Side-chain choices in a minibinder against a putative RNA methyltransferase

The surface this binder covers is built from helices and adjoining loops, with aromatic and aliphatic side chains lying beside charged ones. It belongs to the putative ribosomal RNA large subunit methyltransferase H from Thermoplasmata. The binder is a helical protein of 89 residues. All structures and binding effects described here are computed, and none is measured.

Target sequence: MKITIISLGKLKENYFKAAQEDYLRRIEKFVNIEIVECERILNLDRFDFVAVLDERGKQMSSLEFAEFIRKLEIEGKKVCFIIGGWSGLEENIRKRADGIISLSKFTFPYQLARMILLEQIYRAFTIIRGIDYHK

Starting binder sequence: GRSSAGLSPAEIEAILAEAERIAREIEAARSSREQSRAVDRLQRLFRRFVSSPNAQREFDRLARAIREHDLPNFAMVLVRFFRAALRRQ

The predicted pose of the binder on its target:
């Protein structure tokens, strides 16, 4: 399994950059993960599953998200999460997307949305591996 | 208020251990009152040691969302943010 996060925006503050690095070090113990910051998504052909994060998507609890990740891990999928909102995506990207998911009904600014996604990915792997973290 | 100080690595880890303890209280809270009190304590701890106005605004935004929208599983993001903010001062 490999996870790629595509973000249509850069982290602006060093404390967000440092928090991201801390999360990546923790998640890399479980899975190959990368983050790609870009202004425009050129193609998604290298991915087996493309999920767009949008507050209006399918809402998932932490346990549901862990099961979602577990199924993709078992299948050996190359997974892409897109942060930047559904309505801001070009039509060909929207047509390529396999799903729209939501981790909360609250709309977070994109820097916080990235931190929340990273936390939920880490939490998902702790659930999958039986590590005492999720309460 | 107190500006960023030359905190030792041991002092930073002690502050973050307390922050994590409070975040676990947020996750385990059995009422919105209990949850809100724990979020308030974590916000006070953050403001005591992190003076950046931008960092304070972002921390407070997430803290408020957790309190108002019942998002206790996001509490650990506050701890990771706190760590990053302390180490950058």
């Amino acid at each position: 399994m490999k996870i790629t996060i595509i973000s249509l925006g850069k982290l602006k503050e060093n404390y967000f950059k440092a928090a991201q690095e801390d999360y990546l070090r923790r998640i890399e113990k479980f899975v190959n993960i990368e983050i790609v910051e870009c202004e425009r998504i050129l193609n998604l052909d290298r991915f087996d599953f493309v999920a767009v994060l949008d507050e209006r998507g399918k809402q998932m609890s932490s346990l549901e998200f862990a099961e979602f990740i577990r199924k993709l891990e078992i299948e050996g999928k190359k997974v892409c999460f897109i942060i930047g909102g559904w309505s801001g995506l070009e039509e060909n990207i929207r047509k390529r997307a396999d799903g729209i998911i939501s981790l909360s009904k609250f709309t977070f600014p994109y820097q916080l949305a990235r931190m929340i996604l990273l936390e939920q990915i880490y939490r998902a792997f702790t659930i999958i591996r039986g590590i005492d973290y999720h309460k | 208020g107190r500006s960023s100080a030359g905190l030792s690595p041991a002092e930073i880890e002690a502050i973050l251990a307390e922050a994590e303890r409070i975040a676990r209280e947020i996750e385990a809270a059995r009422s919105s009152r209990e949850q809100s009190r724990a979020v308030d304590r974590l916000q006070r701890l953050f403001r005591r040691f992190v003076s950046s106005p931008n960092a304070q605004r972002e921390f407070d935004r997430l803290a408020r969302a957790i309190r108002e929208h019942d998002l206790p599983n996001f509490a650990m993001v506050l701890v990771r943010f706190f760590r990053a903010a302390l180490r950058r001062q």

In the starting model, binder helix 4 lays F74 and V77 against target I116 and its neighbours, and F81 and A84 against the region of target Y15. Binder helix 3 runs from that tyrosine to the target loop carrying F106 and F108, while helix 1 reaches target R123 and Y133. Each variant is made from, and compared with, the current lead, which is initially the starting design.

The first variant carries M76→N and R80→E in helix 4. Binder M76 rests on target Y133, and R80 lies against target Y23 and the similarly charged R26. Engagement of the target is predicted to wane sharply. N76 hydrogen-bonds to Y133 and E80 forms a salt bridge with R26, but E80 also approaches the target's acidic D22, and binder R24 loses Y133. Reversing the charge may simply exchange one repulsion for another.

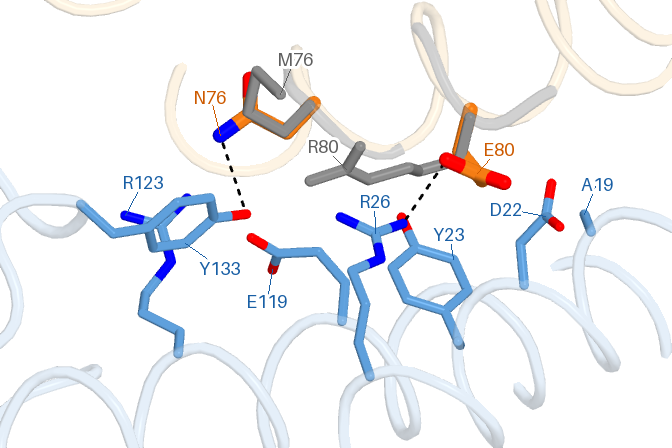
R80→E and M76→N, with old side chains gray, new ones orange and target residues, including D22, R26 and Y133, blue. Only one of the repeated predictions is pictured each time, with dashes for its possible hydrogen bonds; a bond that most other predictions lack is treated as absent in the text.

F74→D and M76→H replace the ring nestled among target S104, F108, I116 and Q120, and the methionine on target Y133. This variant will presumably bind much more weakly than the current lead. It cannot be placed reliably on the target. A plausible cause is the cost of stripping water from a charged aspartate in a largely nonpolar site.

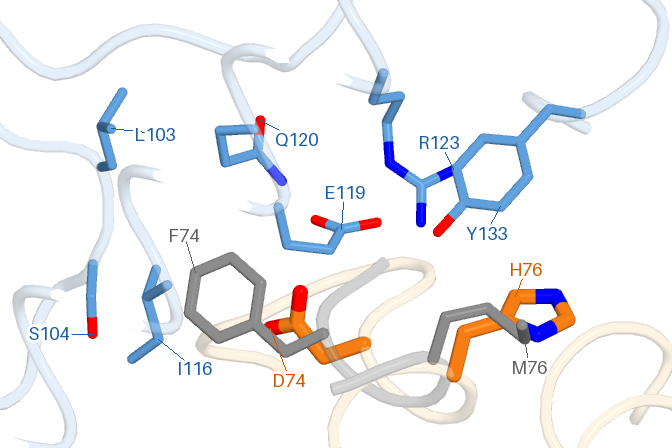
F74→D and M76→H near target I116, Q120 and Y133.

L62→S changes a helix 3 leucine touching target F108 and L112, while F81→M changes the ring against target Y15 and F16. Computed scoring places the pair about level with the current lead, which stays. The serine retains L112 and the methionine retains F16. Several other contacts lapse, so these positions appear to have some latitude.

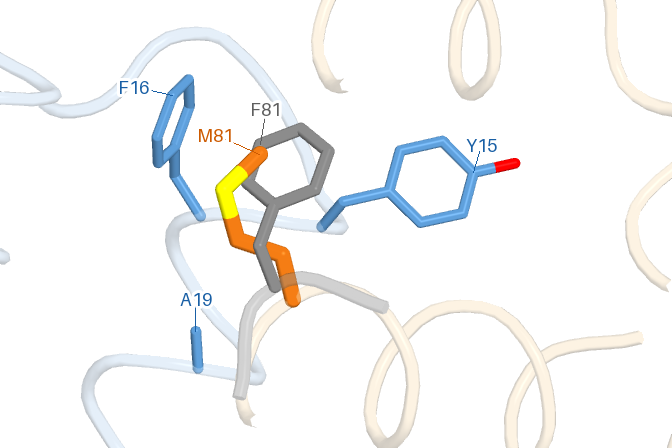
F81→M beside target Y15, F16 and A19.

F74→V shrinks the side chain between target F108 and I116, and V77→W enlarges its neighbour on target I116 and E119. Put simply, the pair is expected to make the binder stick far less tightly. The binder adopts a different pose, with both new residues against target Y15 and F16. Moving bulk one turn along the helix probably spoils the original fit.

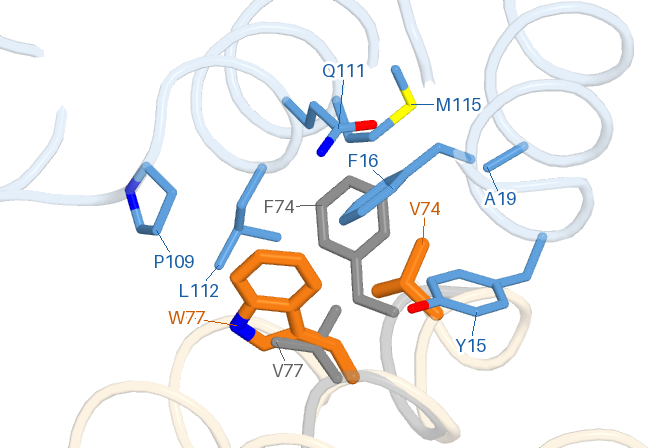
F74→V and V77→W near target Y15, F16 and P109, with the old binder laid onto the new pose.

F74→Y adds a hydroxyl to the ring beside target S104 and F108, and R80→K alters the basic residue on target Y23 and R26. Modelled engagement weakens. K80 keeps both neighbours, whereas Y74 hydrogen-bonds to the backbone of target L103 and leaves S104 and F108. The new bond may not repay the lost packing, although the lysine could also contribute.

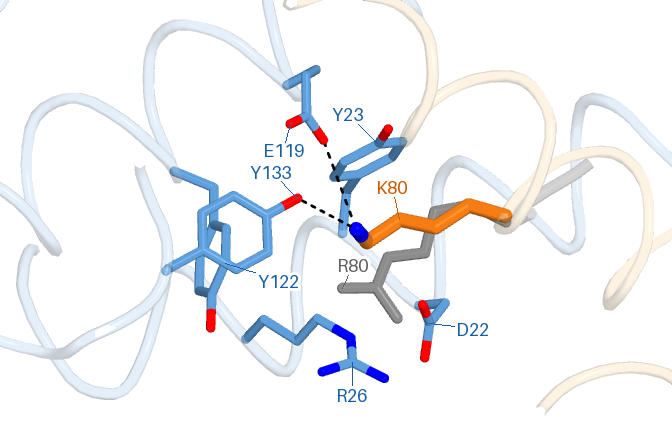
R80→K among target D22, Y23 and R26.

F74→E and F81→Q put polar groups where binder rings meet the target's F108 and I116 region and its Y15 and F16 pair, respectively. Binding will presumably be far weaker than in the current lead. No dependable pose emerges, perhaps because helix 4 gives up nonpolar packing at both sites together.

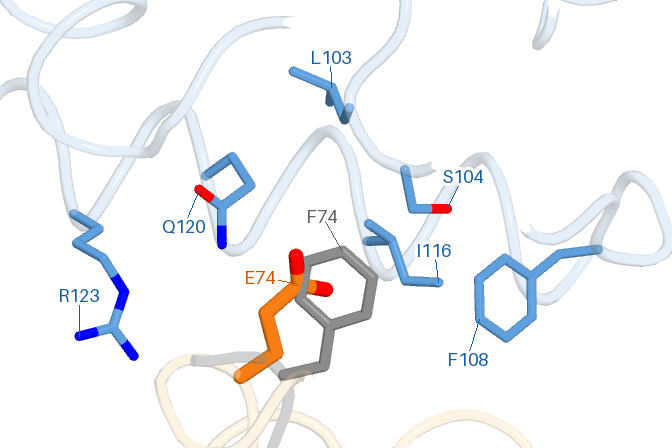
F74→E near target F108, I116 and Q120, with the variant laid onto the earlier design's pose.

L71→V shortens a binder loop residue touching target S104 and F108, and comes with R80→K, facing target Y23 and R26. The prediction places this variant below the current lead. K80 gains a salt bridge to target D22, but V71 only grazes S104. Valine seems too short to reach F108, though its effect cannot be separated from the lysine's.

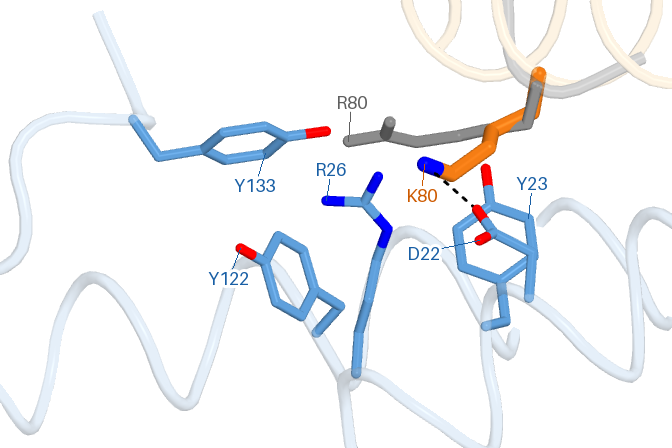
R80→K with target D22, Y23, R26 and Y133.

A55→S in helix 3 and F81→L in helix 4 both alter residues resting on target Y15, with F81 also meeting target F16. In plain terms, the binder is predicted to stick more tightly, and this variant becomes the current lead. L81 keeps both aromatic partners, S55 just brushes Y15, and binder E58 now settles against that tyrosine. Leucine may fit these rings more comfortably while remaining hydrophobic, but neither change is tested alone.

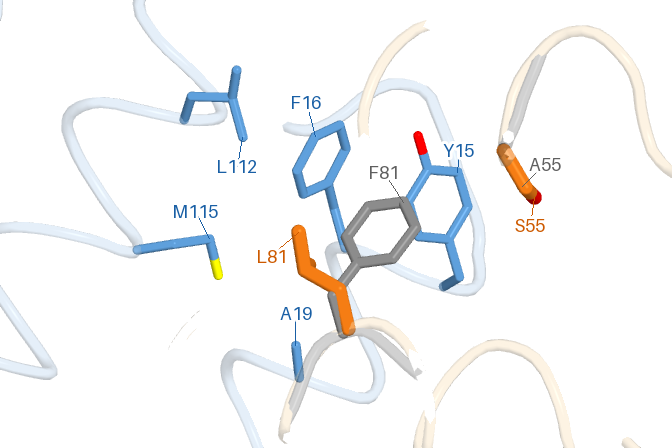
F81→L and A55→S around target Y15 and F16.

R24→M replaces a helix 1 arginine that touches target Y133 and K135, hydrogen-bonds to the Y133 backbone and sits near target R123. Its partner, R88→T, replaces a helix 4 arginine that has no stable contact in the current lead. Predicted engagement intensifies, and both changes are carried forward. M24 merely skims K135, while T88 rests on target N14. Relief of repulsion from R123, the threonine contact, or both may outweigh the lost hydrogen bond.

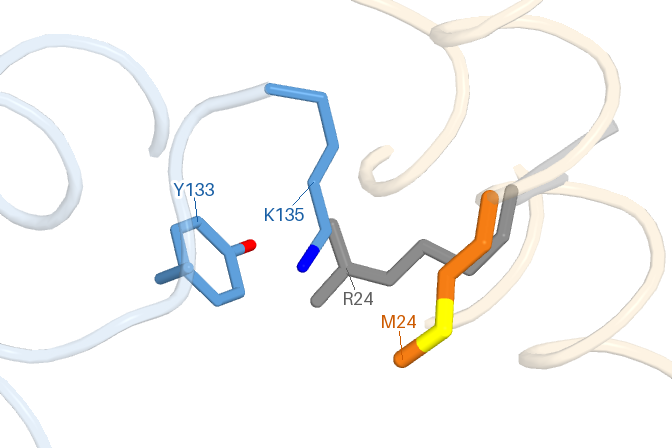
R24→M beside target Y133 and K135.

V77→L lengthens the residue on target I116 and E119, and L81→G removes the side chain on target F16. This variant is expected to show much weaker binding than the current lead. Its position on the target is uncertain. Glycine offers little packing surface and tends to destabilize helices, which could explain the loss, as could crowding by L77.

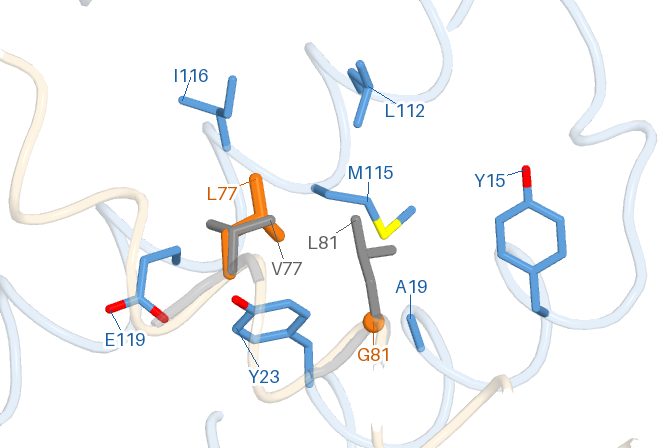
V77→L and L81→G near target Y15, I116 and E119, with the variant laid onto the earlier design's pose.

A65→M enlarges a helix 3 alanine tucked against target F106 and F108, while L81→F restores the ring beside target F16. Computed scoring puts the pair far below the current lead. F81 touches target Y15 and F16, and M65 keeps only F108. Binder L62, L71 and F74 all lose contacts along the same target loop, suggesting that methionine props the surfaces apart.

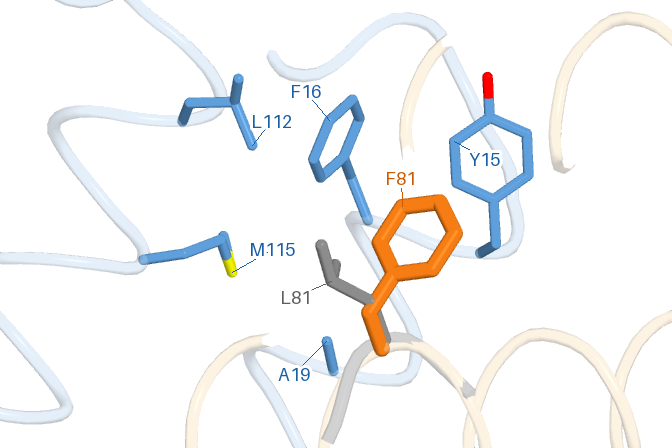
L81→F beside target Y15, F16 and L112.

F74→I replaces the ring now touching target L103, S104, F108, I116 and Q120, and A84→V enlarges the residue on target Y15, A18 and A19. Put simply, the modelled binder sticks far less tightly. V84 keeps the alanine's neighbours, but I74 reaches only I116. The branched isoleucine probably cannot span the space that a flat ring fills.

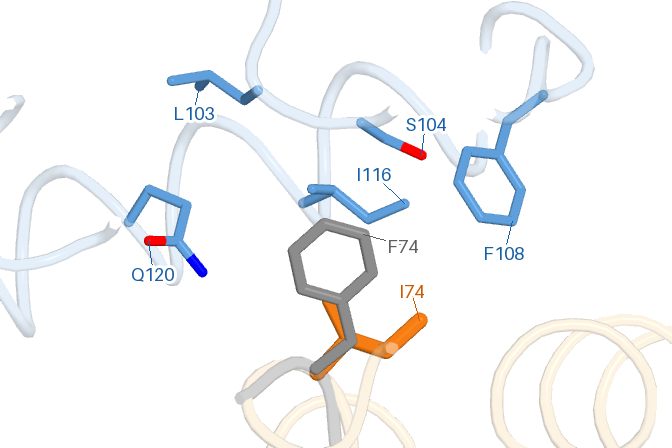
F74→I among target L103, S104, F108, I116 and Q120.

E58→Q and H69→I alter helix 3, where the glutamate lies on target Y15 and F16 and the histidine on target F106. Engagement wanes in the prediction. Q58 trades Y15 for target L112, I69 adds target K105, and binder N54 gains a hydrogen bond to target E13 but loses its backbone bond to Y15. A looser hold around that tyrosine may be responsible.

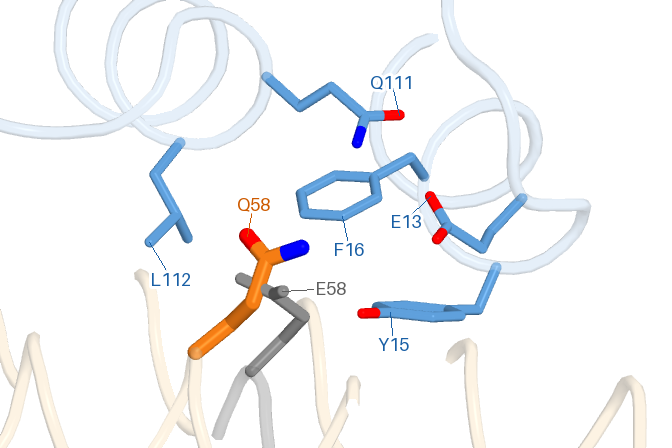
E58→Q near target E13, Y15, F16 and L112.

R61→F changes a helix 3 residue lying on target P109 and L112, and N73→I changes a helix 4 residue hydrogen-bonded to target S62 and, through its backbone, R123. Binding will presumably be about on par with the current lead, and neither change is kept. F61 adds target F106, while I73 retains only the backbone bond. Gains and losses may roughly cancel.

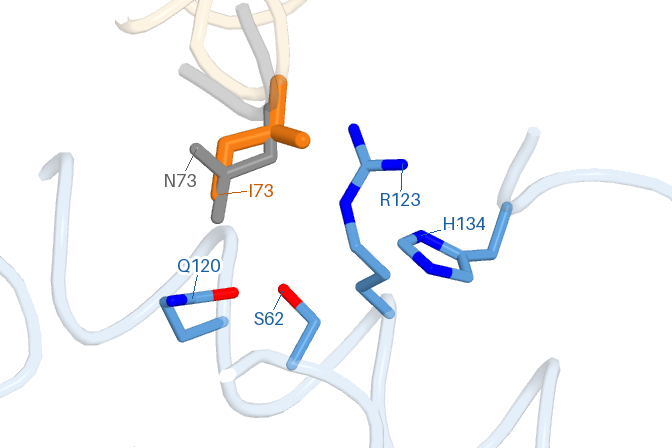
N73→I beside target S62, Q120 and R123.

E58→D shortens the acidic side chain on target Y15 and F16 by one methylene group. Computed scoring places it above the current lead, which it replaces. D58 keeps both neighbours and hydrogen-bonds to Y15, while binder N54 gains packing and a hydrogen bond with target E13. Since the charge is unchanged, the benefit likely comes from better placement of the carboxylate.

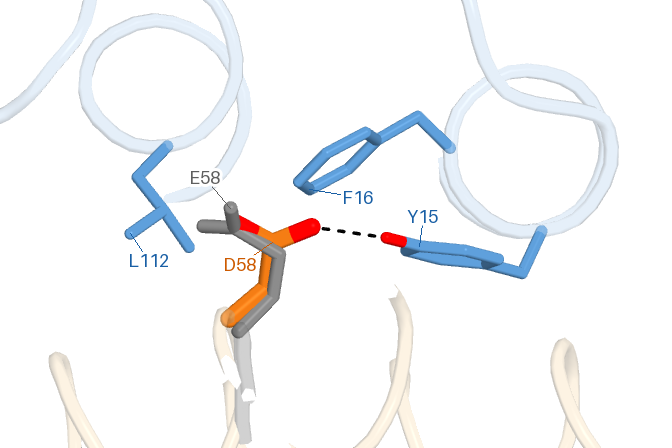
E58→D with target Y15, F16 and L112.

F74→M and V77→R change the residues that share target I116, with the ring also on target F108 and the valine on target E119. In short, the binder is predicted to stick much less tightly. The model yields no trustworthy arrangement. Although arginine could in principle pair with E119, its size and charge probably suit this packed site poorly, and the ring is lost as well.

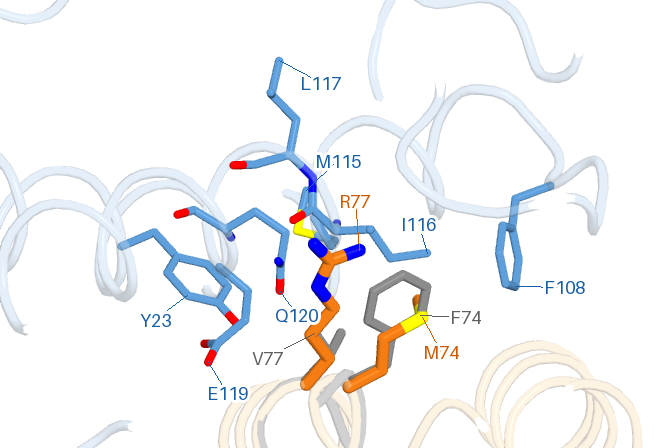
F74→M and V77→R near target F108, I116 and E119, with the variant laid onto the earlier design's pose.

E27→P replaces the helix 1 glutamate that forms a salt bridge with target R123 and touches target K135, while R61→V shortens the residue on target P109 and L112. Modelled engagement falls steeply. P27 makes no lasting contact, and V61 touches target F108 and L112. The missing salt bridge and proline's tendency to distort a helix are both plausible causes.

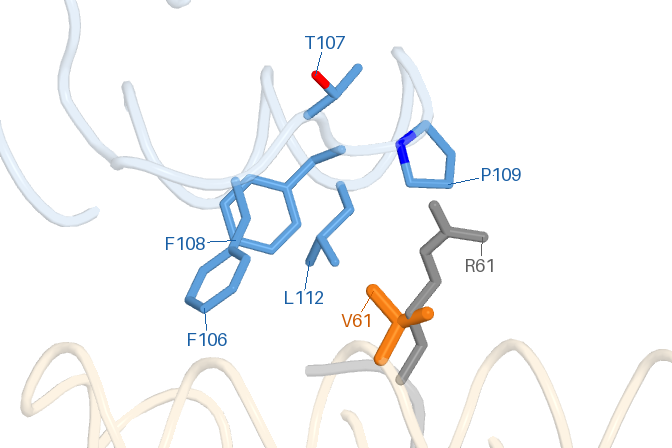
R61→V beside target F108, P109 and L112.

R80→N replaces the arginine that lies on target Y23 and R26 and now hydrogen-bonds to target Y133. This variant will presumably bind about as well as the current lead, which is retained. N80 hydrogen-bonds to Y23 and R26, and binder R61 gains target F106. A positive charge at position 80 therefore seems dispensable.

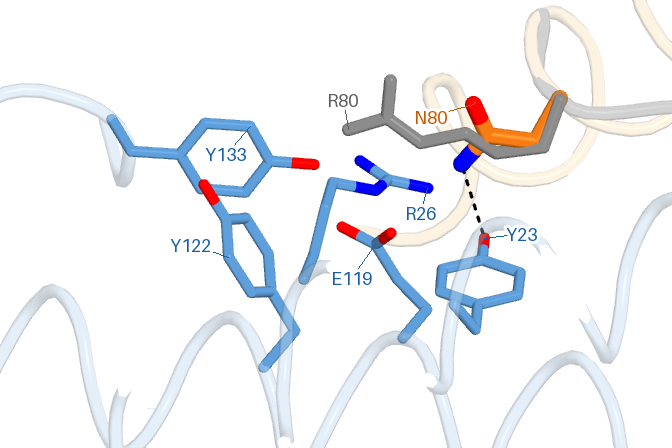
R80→N among target Y23, R26 and Y133.

The best design overall is the E58→D variant, which also carries R24→M, A55→S, F81→L and R88→T. Its predicted binding is far better than that of the start, and its interface is modelled with confidence.

Final binder sequence: GRSSAGLSPAEIEAILAEAERIAMEIEAARSSREQSRAVDRLQRLFRRFVSSPNSQRDFDRLARAIREHDLPNFAMVLVRLFRAALRTQ

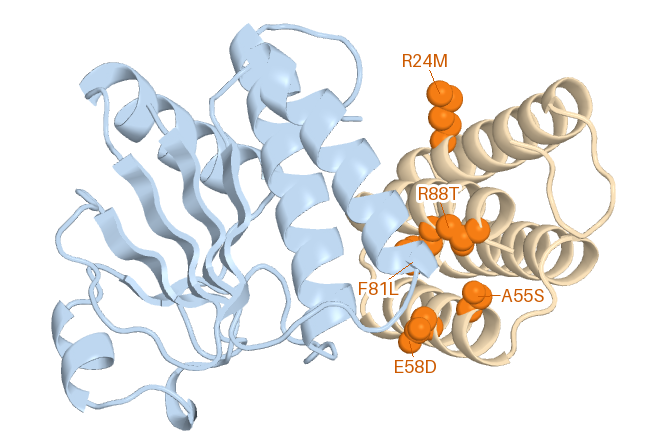
The whole final complex, with the target pale blue, the binder pale orange and side chains that differ from the start as orange spheres.

The predictions favor a nonpolar centre, with binder F74 against target F108 and I116 and a compact V77 beside it. Every variant replacing either fares worse, though each carries a second change. At target Y15 and F16, they favor leucine at binder position 81, tested together with S55, and aspartate at 58, the only improvement traced to a single change. Along the target's F106 and F108 loop, a small A65 and a full-length L71 appear preferable.

Toward the edges, the predictions favor keeping binder E27 paired with target R123 and replacing the arginines at 24 and 88, jointly, with methionine and threonine. Binder position 80 accepts arginine or a neutral, hydrogen-bonding asparagine. The choices to avoid, judging from paired changes, are charge at 74 or 77, added bulk at 65 or 77, and glycine or proline within the contacting helices. A new hydrogen bond or salt bridge does not ensure better predicted binding when nearby packing is lost.